# An antibody Fv against a sigma-70 factor, side chain by side chain

The starting design is an antibody Fv that sits across a mostly helical piece of a sigma-70 family RNA polymerase sigma factor from the Terrabacteria group. Structures and outcomes here are all computed rather than measured, so every verdict on binding is a prediction from a modeled interface.

Target sequence: MNDAEYAQVVVMFEELASLPGGDARCERLRTQLIESCLPLTRHIALRYRGRGQAHEDLVQAASVGLVSAVNRFDLAKGKDFLAFAIPTMMGEVRKHFRDRGWD

Starting design: VH: QVQLVQSGAEVKKPGSSVKVSCKASGGSLRGLTLSWVRQAPGQGLEWMGGIEDPGIPPNYAQKFQGRVTITADESTSTAYMELSSLRSEDTAVYYCARAQETDDDGYNPYLYLIAIWGQGTTVTVSS VL: QSALTQPASVSASPGQSITISCTGTSSPFEIRGLISWYQQHPGKAPKLLIFDASDRPSGVSHRFSGSKSGNTASLTISGLQAEDEADYYCSSLPLIIPPVFGTGTKVTVL

Predicted structure:
């Protein structure tokens, strides 16, 4: 994800924060945010490659973290989304390792 | 609160190996990341590698790949860093450091934060 | 990416405020991860001063504040005191690459 792509992500969070609760556009924006950030799940999965878990399973675990991060992130707290999302995705991958054990 | 207590200073000859220990007291190593960071005299901090949950192999900085081995013994709450093929430029203070615990059992965005530091272990490599 | 760039030294008189910058290189986006700041007195281990760009651990003086904008994080020490004379390091957890430390800044109280 380059600087221009991330700036767009920030704009979408700003739009989301400006909408009243229950607005139909909220779900569209969350979907767009998740889709824009999907490449990050592959980068997170690559961090754990070659450690006994299938790549696509790691991508799926990271994707659970991404969805959680998008749904839970609060722009009003003045924090950077990636600083919140990266640990959240890595946490889900680590949970995947704990739940599956060594095969 | 957790304290990290490291093994004592060592003087080594070039070509030998050193193994530094790091014992967690007042807590466990389980479920938290632990890193090894070194500092040569008058120099900055240099991340060497780290260990995560059991079943996830350690991550090593490229500069140290092949010379560093990081292990942990959960039964004694002790982590180890072994550096082989020592050179004079490996003279440094070696720190273990780990992530901050949180009150929230379900979520910890700071799991990879280097927060709590051991006292350091001075390793001197000289002929 | 190898390091985050900080000024080598900063000095000021007691009671003044100083700001230390921490800038990522143009190649990776190091500042987009978790940003922390460490204080290190001579002969001692680093101490966590600021995490997540602006948060203070319990027991750290409110004279220390942090911020982030673009590719730069900043640490501000207000009301400078003699005991603030130390080395200061920023650090980032980038997306894939291991944690990166800044080059370090020596703060001198005149």
């Amino acid at each position: 994800m380059n600087d221009a792509e991330y700036a767009q992500v920030v704009v979408m969070f700003e739009e989301l924060a400006s909408l009243p609760g229950g607005d139909a556009r909220c779900e569209r924006l969350r979907t767009q945010l998740i889709e824009s950030c999907l490449p990050l799940t592959r980068h997170i999965a690559l961090r754990y490659r070659g450690r006994g878990q299938a790549h696509e399973d790691l991508v799926q675990a990271a994707s659970v973290g991404l969805v959680s991060a998008v749904n839970r992130f609060d722009l009003a707290k003045g924090k950077d989304f990636l600083a919140f999302a990266i640990p959240t995705m890595m946490g889900e991958v680590r949970k995947h390792f704990r739940d599956r054990g060594w095969d | 609160q957790v304290q990290l207590v490291q093994s004592g200073a060592e003087v080594k000859k070039p070509g030998s190996s050193v193994k530094v220990s790091c014992k967690a007291s007042g807590g466990s190593l389980r479920g938290l990341t632990l890193s090894w960071v070194r500092q040569a005299p008058g120099q900055g901090l240099e991340w060497m590698g780290g260990i995560e949950d059991p079943g996830i192999p350690p991550n090593y900085a490229q500069k140290f790949q092949g010379r560093v081995t990081i292990t942990a013994d959960e039964s004694t709450s002790t982590a180890y860093m072994e550096l082989s093929s020592l050179r004079s430029e490996d003279t440094a203070v070696y720190y273990c450091a780990r992530a901050q615990e949180t009150d929230d059992d379900g979520y910890n965005p700071y799991l990879y934060l280097i927060a709590i530091w051991g006292q350091g272990t001075t390793v001197t490599v000289s002929s | 990416q190898s390091a985050l760039t900080q000024p080598a030294s900063v000095s000021a008189s007691p009671g003044q405020s100083i700001t230390i910058s921490c800038t990522g290189t143009s190649s990776p986006f190091e500042i987009r991860g978790l940003i922390s700041w460490y204080q290190q007195h001579p002969g001692k281990a680093p101490k966590l001063l600021i995490f997540d760009a602006s948060d203070r651990p319990s027991g750290v003086s409110h004279r220390f504040s942090g911020s982030k904008s673009g590719n730069t994080a900043s640490l501000t020490i207000s009301g400078l005191q003699a005991e603030d004379e130390a080395d200061y390091y920023c650090s980032s957890l980038p997306l894939i690459i291991p944690p990166v430390f800044g080059t370090g800044t020596k703060v001198t109280v005149l």

Numbering runs sequentially along each chain, without an antibody numbering scheme. In CDR-H2, heavy-chain Glu52 and Asp53 pair with target Arg47, Arg94 and Arg98, while heavy-chain Ile56 lies against target Tyr48 and Phe97. CDR-H3 covers the target around Phe84 and Met90. Light-chain Arg32 pairs with target Asp3, light-chain Asp52 and Asp55 meet target Lys79, and light-chain Leu95 rests in a largely hydrophobic patch.

## The hydrophobic contacts and CDR-H3

Do heavy-chain p.Ile56Val and light-chain p.Ser54Glu and p.Leu95Glu leave binding unchanged? No, predicted binding goes down. The variant has no reliable pose, so its contacts are unknown. Light-chain Leu95 normally nestles against target Leu40, His43, Ile44 and Ile86, and burying a charge there is plausibly costly, though the other substitutions may contribute.

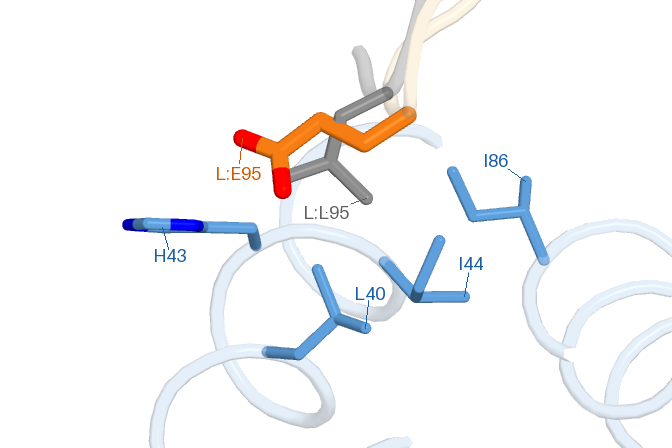
Light-chain p.Leu95Glu beside target Leu40, His43, Ile44 and Ile86, with the old side chain gray, the new one orange and target residues blue. Each close-up shows one of several predicted models, with close polar atoms joined by dashes; a bond that most other predictions lack is treated as absent in the text.

Would heavy-chain p.Tyr107Ser and p.Tyr112Arg, with light-chain p.Ser54Thr, help or hurt the interaction? Neither, really, in the model. The pose shifts, and heavy-chain Arg112 only grazes target Pro87, whereas the tyrosine hydrogen-bonded to target Tyr48. Light-chain Thr54 loses the hydrogen bond to target Lys79. Heavy-chain Ser107 makes a backbone hydrogen bond with target Arg72 and heavy-chain Tyr110 settles on target Phe84, perhaps compensating.

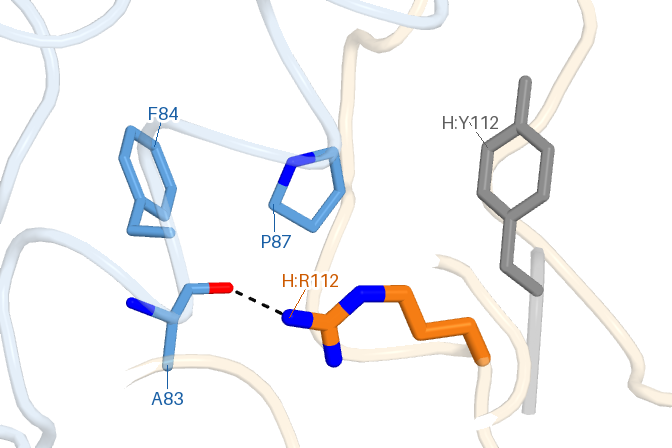
Heavy-chain p.Tyr112Arg near target Ala83, Phe84 and Pro87, with the old binder laid onto the new pose.

Please excuse the basic question, but what do heavy-chain p.Tyr112Arg and light-chain p.Leu34Phe do to affinity? They are predicted to reduce it. No dependable pose emerges. The arginine was just tolerated in other company, so the cause may be the combination, or the bulkier phenylalanine where leucine only brushed target Ala83.

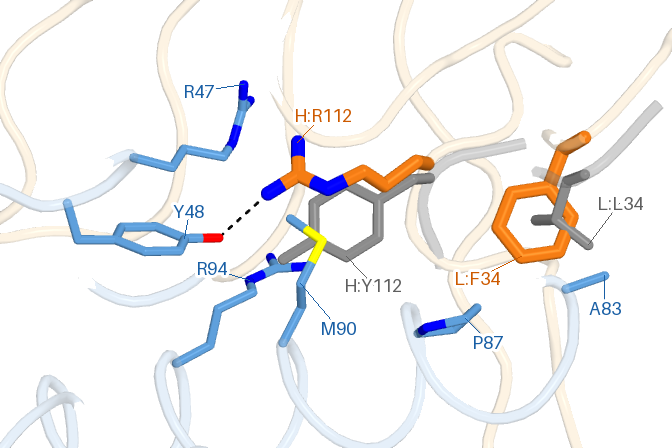
Heavy-chain p.Tyr112Arg and light-chain p.Leu34Phe with target Arg47, Tyr48, Ala83, Pro87, Met90 and Arg94.

## The charged contacts and their neighbors

Is binding unchanged by heavy-chain p.Glu52Lys and light-chain p.Arg32Pro? No, predicted binding falls sharply. The pose is uncertain, but both substitutions remove salt-bridge partners. Lysine would bring positive charge to target Arg47 and Arg94. Proline cannot pair with target Asp3, and lacks the backbone NH that may serve the bond to target Ala83.

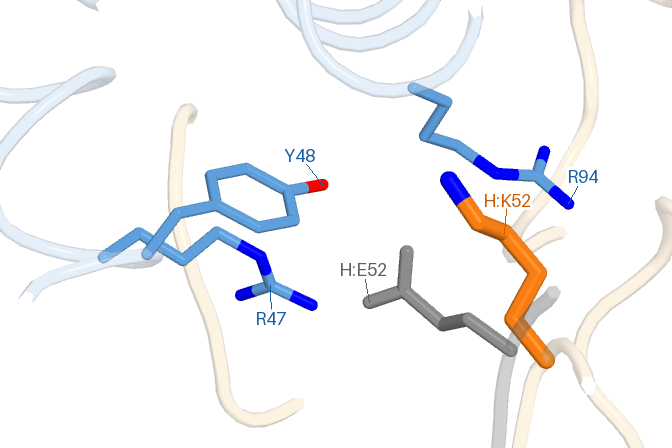
Heavy-chain p.Glu52Lys near target Arg47, Tyr48 and Arg94, with the variant laid onto the earlier design's pose.

Would heavy-chain p.Thr33Ala and p.Tyr112His help or hurt? Neither, according to the prediction. Histidine keeps a ring against target Met90 but gives up the hydrogen bond to target Tyr48, suggesting that bond is dispensable. Alanine loses only a glancing contact with target Arg94, whose salt bridge to heavy-chain Glu52 also disappears.

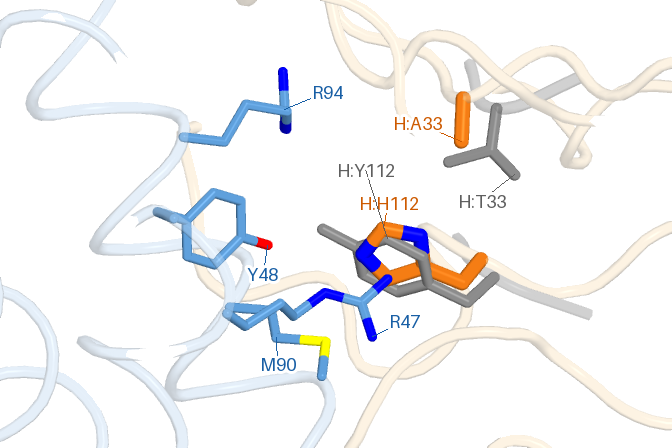
Heavy-chain p.Tyr112His and p.Thr33Ala with target Arg47, Tyr48, Met90 and Arg94.

What do heavy-chain p.Pro58Glu and p.Pro109Val, with light-chain p.Arg32Ser, do to affinity? They leave the computed affinity about where it was. Serine is too short to keep arginine's salt bridge to target Asp3 or its packing on target Tyr6. Heavy-chain Val109 sits more firmly on target Pro87, possibly offsetting that, while heavy-chain Glu58 stays at the fringe of target Arg51.

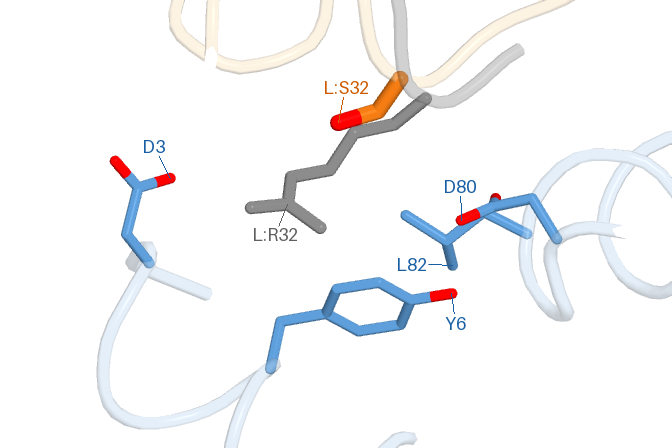
Light-chain p.Arg32Ser with target Asp3, Tyr6, Asp80 and Leu82.

Do heavy-chain p.Asp53Glu and p.Tyr107Ser, with light-chain p.Phe29Asp, leave binding unchanged? Yes, essentially, as modeled. Heavy-chain Glu53 keeps the charge and both salt bridges to target Arg94 and Arg98. Heavy-chain Ser107 trades aromatic packing for hydrogen bonds with target Arg72 and Glu92, and light-chain Asp29 lets go of target Met1. Gains and losses appear to balance.

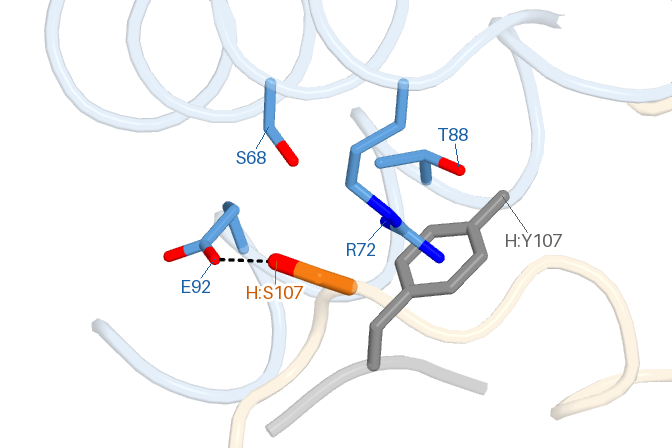
Heavy-chain p.Tyr107Ser near target Ser68, Arg72, Thr88 and Glu92, with the old binder laid onto the new pose.

Would heavy-chain p.Glu52Gln, p.Ile56Leu and p.Tyr112Arg help or hurt? They hurt badly in the prediction. With no trustworthy pose, the reason is an inference. Glutamine removes a negative charge near target Arg47 and Arg94 just as arginine adds a positive one, and leucine may fit differently against target Tyr48 and Phe97.

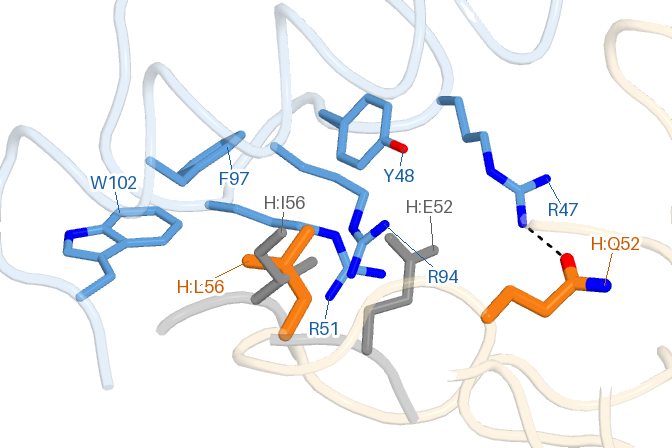
Heavy-chain p.Ile56Leu and p.Glu52Gln with target Arg47, Tyr48, Arg51, Arg94, Phe97 and Trp102.

What happens to affinity with heavy-chain p.Leu32Trp and p.Asp53Tyr and light-chain p.Asp52Lys? It is expected to drop. The placement is again unresolved. Tyrosine cannot replace the salt bridges to target Arg94 and Arg98, lysine would face like charge at target Lys79, and tryptophan adds bulk where leucine scarcely reached target Arg94. Any of these could matter.

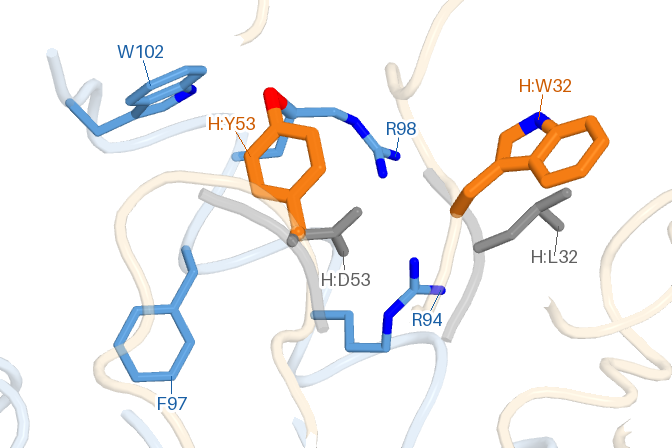
Heavy-chain p.Asp53Tyr and p.Leu32Trp with target Arg94, Phe97, Arg98 and Trp102.

## Around the two CDR3 loops

Do heavy-chain p.Asn108Lys and light-chain p.Ile96Val leave binding unchanged? No, predicted binding goes up. The smaller valine packs against target His43, which isoleucine only skimmed. Heavy-chain position 108 makes no stable contact either way, but heavy-chain Pro109 and Tyr112 now lean on target Pro87, and the tyrosine's hydrogen bond moves from target Tyr48 to the backbone of target Gly91. Both loops may simply sit better. This becomes the best design so far, and both substitutions carry forward.

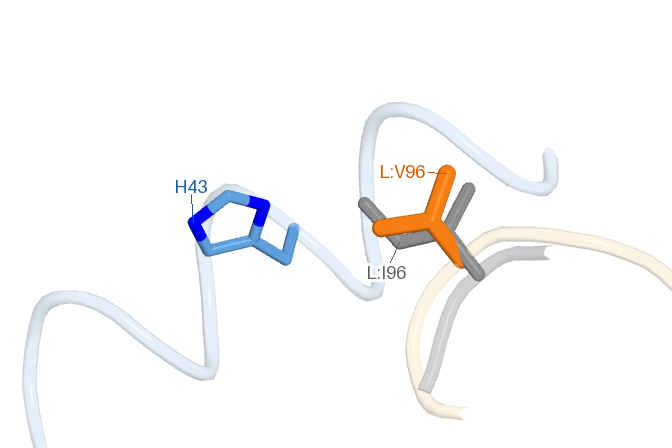
Light-chain p.Ile96Val beside target His43.

Would heavy-chain p.Ile56Val and p.Tyr107Gly, with light-chain p.Leu95Ile, help or hurt that design? Hurt, the model says. Heavy-chain Val56 keeps target Phe97 but loses target Arg94, and light-chain Ile95 loses target Ile44, so shape seems to matter as well as hydrophobicity. Heavy-chain Tyr107 has no steady contact in this background, though glycine could loosen the loop.

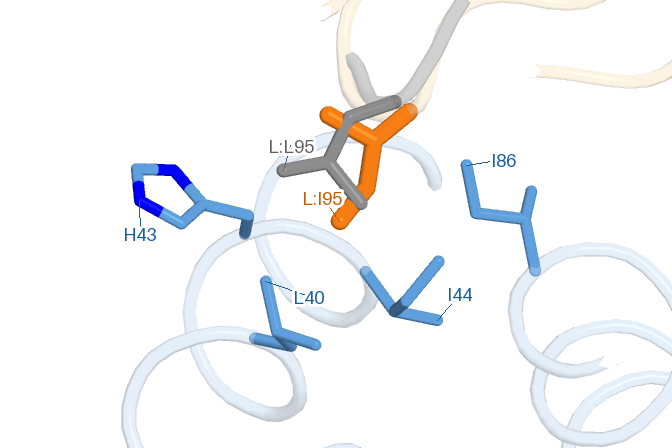
Light-chain p.Leu95Ile with target Leu40, His43, Ile44 and Ile86.

What do light-chain p.Arg32Leu and p.Leu95Val do to affinity? They reduce the predicted affinity. Valine still covers the hydrophobic patch and even reaches target Leu40. The visible damage centers on light-chain Leu32, which loses arginine's links to target Asp3, Tyr6, Asp80 and Ala83, while neighboring CDR-L1 contacts also fade. Serine was tolerated here earlier, so the cost probably depends on context.

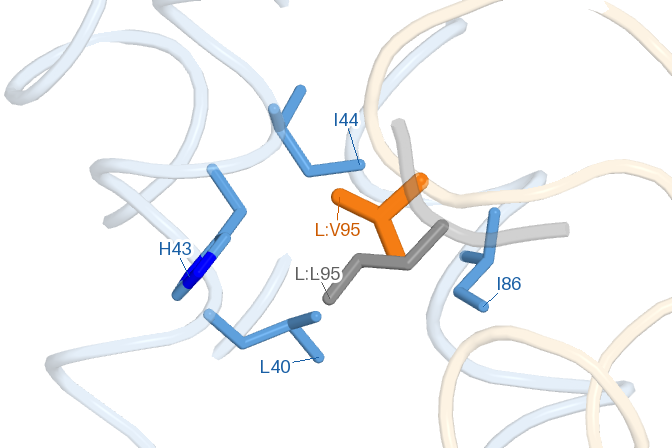
Light-chain p.Leu95Val with target Leu40, His43, Ile44 and Ile86.

Is binding unchanged by heavy-chain p.Tyr107Arg and light-chain p.Ser54Phe? No, modeled binding goes down. The new arginine lies close to target Arg72, where like charges may repel. Phenylalanine cannot keep serine's hydrogen bond to target Lys79 and only brushes target Gly78.

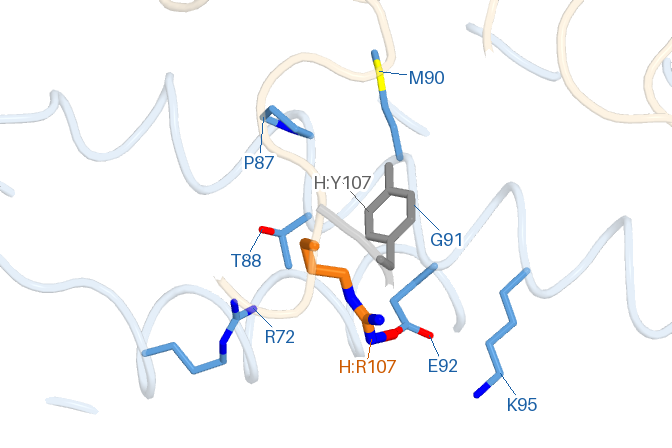
Heavy-chain p.Tyr107Arg with target Arg72, Pro87, Thr88, Met90, Gly91, Glu92 and Lys95.

Would heavy-chain p.Gly55Ser and p.Tyr112Phe, with light-chain p.Glu30Ile, help or hurt? They help greatly in the prediction. Heavy-chain Ser55 packs against target Phe97, where glycine only grazed target Trp102. Heavy-chain Phe112 lies across target Pro87, Met90 and Gly91, a surface that plausibly suits a ring with no hydroxyl to satisfy. Target Arg47 trades its salt bridge with heavy-chain Glu52 for backbone hydrogen bonds with light-chain Pro94 and Leu95. Light-chain position 30 has no lasting contact before or after. The credit cannot be divided, and all three substitutions carry forward in the best design so far.

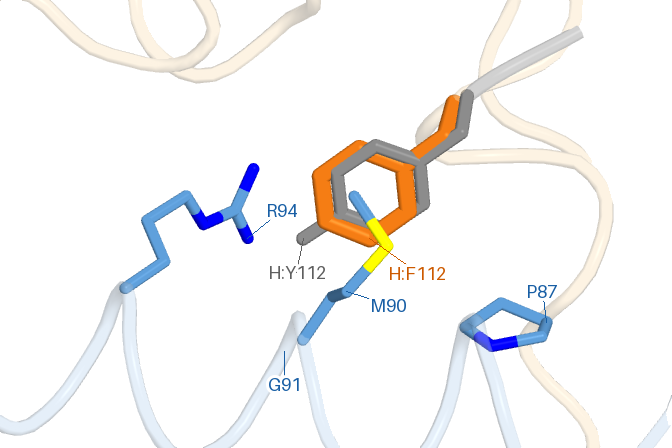
Heavy-chain p.Tyr112Phe with target Pro87, Met90, Gly91 and Arg94.

## The light-chain contacts

What do light-chain p.Asp55Asn and p.Leu93Tyr do to affinity? They cut the computed affinity steeply. Neutral asparagine forfeits the salt bridge to target Lys79. Tyrosine hydrogen-bonds to target Arg47 but abandons leucine's packing on target Ile86 and Met90, apparently a poor exchange.

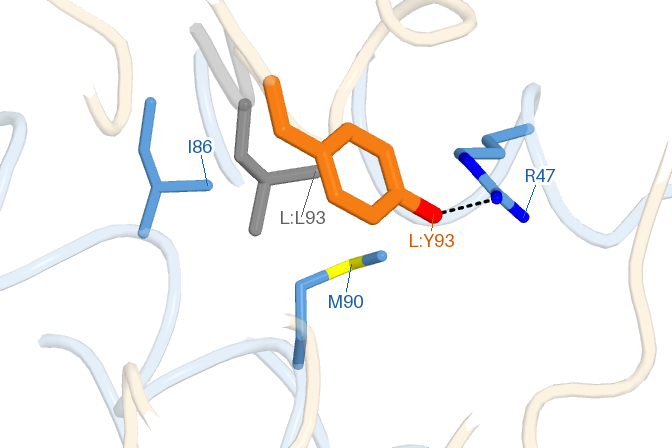
Light-chain p.Leu93Tyr with target Arg47, Ile86 and Met90.

Do light-chain p.Arg32Lys and p.Asp55Ala leave binding unchanged? No, predicted binding goes down a long way. Lysine preserves the salt bridge to target Asp3 but not arginine's contacts with target Tyr6, Asp80, Leu82 and Ala83, so charge alone does not reproduce them. Alanine loses target Lys79 altogether. That lost salt bridge, shared with the previous variant, is a likely contributor.

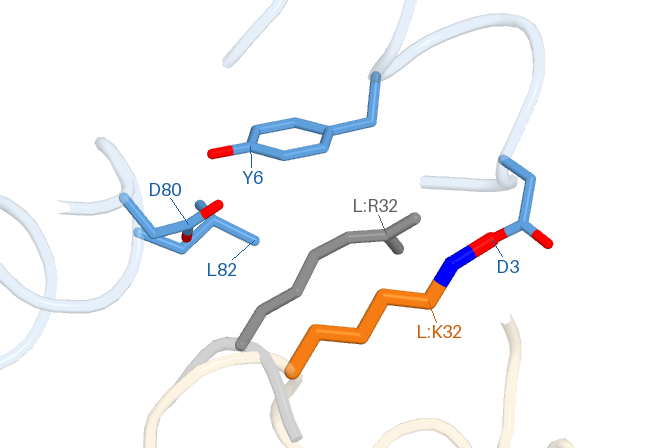
Light-chain p.Arg32Lys with target Asp3, Tyr6, Asp80 and Leu82.

## What this target wants from a binder

The best design overall carries heavy-chain p.Gly55Ser, p.Asn108Lys and p.Tyr112Phe and light-chain p.Glu30Ile and p.Ile96Val. It is predicted to bind far better than the start, with a confidently modeled interface.

Final design: VH: QVQLVQSGAEVKKPGSSVKVSCKASGGSLRGLTLSWVRQAPGQGLEWMGGIEDPSIPPNYAQKFQGRVTITADESTSTAYMELSSLRSEDTAVYYCARAQETDDDGYKPYLFLIAIWGQGTTVTVSS VL: QSALTQPASVSASPGQSITISCTGTSSPFIIRGLISWYQQHPGKAPKLLIFDASDRPSGVSHRFSGSKSGNTASLTISGLQAEDEADYYCSSLPLVIPPVFGTGTKVTVL

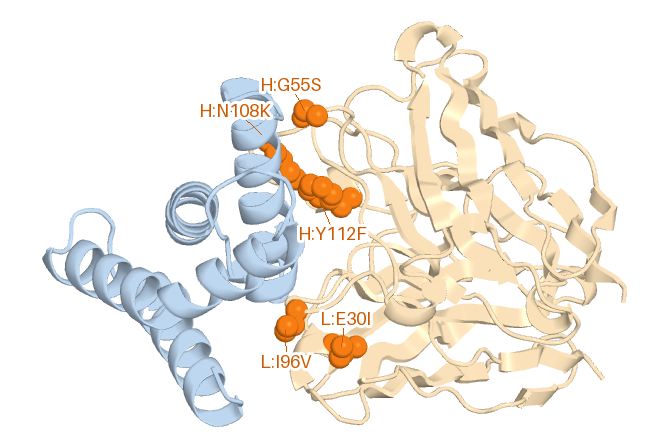
The whole final complex, with the target pale blue, the binder pale orange and side chains that differ from the start as orange spheres.

Every variant changes several residues, so these preferences are inferences. The predictions favor acidic side chains toward the target's basic surfaces: aspartate or glutamate at heavy-chain 53 for target Arg98, and light-chain Asp52 and Asp55 for target Lys79. They also favor keeping heavy-chain Glu52, although it ends up bonded to target Tyr48 without its original salt bridges.

Between those charges, the predictions favor well-fitted nonpolar side chains. Light-chain Leu93 and Leu95 cover the surface around target Ile86, heavy-chain Ile56 meets target Tyr48 and Phe97, and heavy-chain Phe112 lies over target Pro87 and Met90. Small residues suit heavy-chain 55 and light-chain 96. Arginine is preferred at light-chain 32, where it combines a salt bridge, packing and a backbone bond.

The predictions argue against putting positive charge beside the target's arginines or Lys79, neutralizing light-chain Asp55, and placing charge or a bulky polar ring in the CDR-L3 patch. Even conservative swaps deserve caution at these closely packed positions.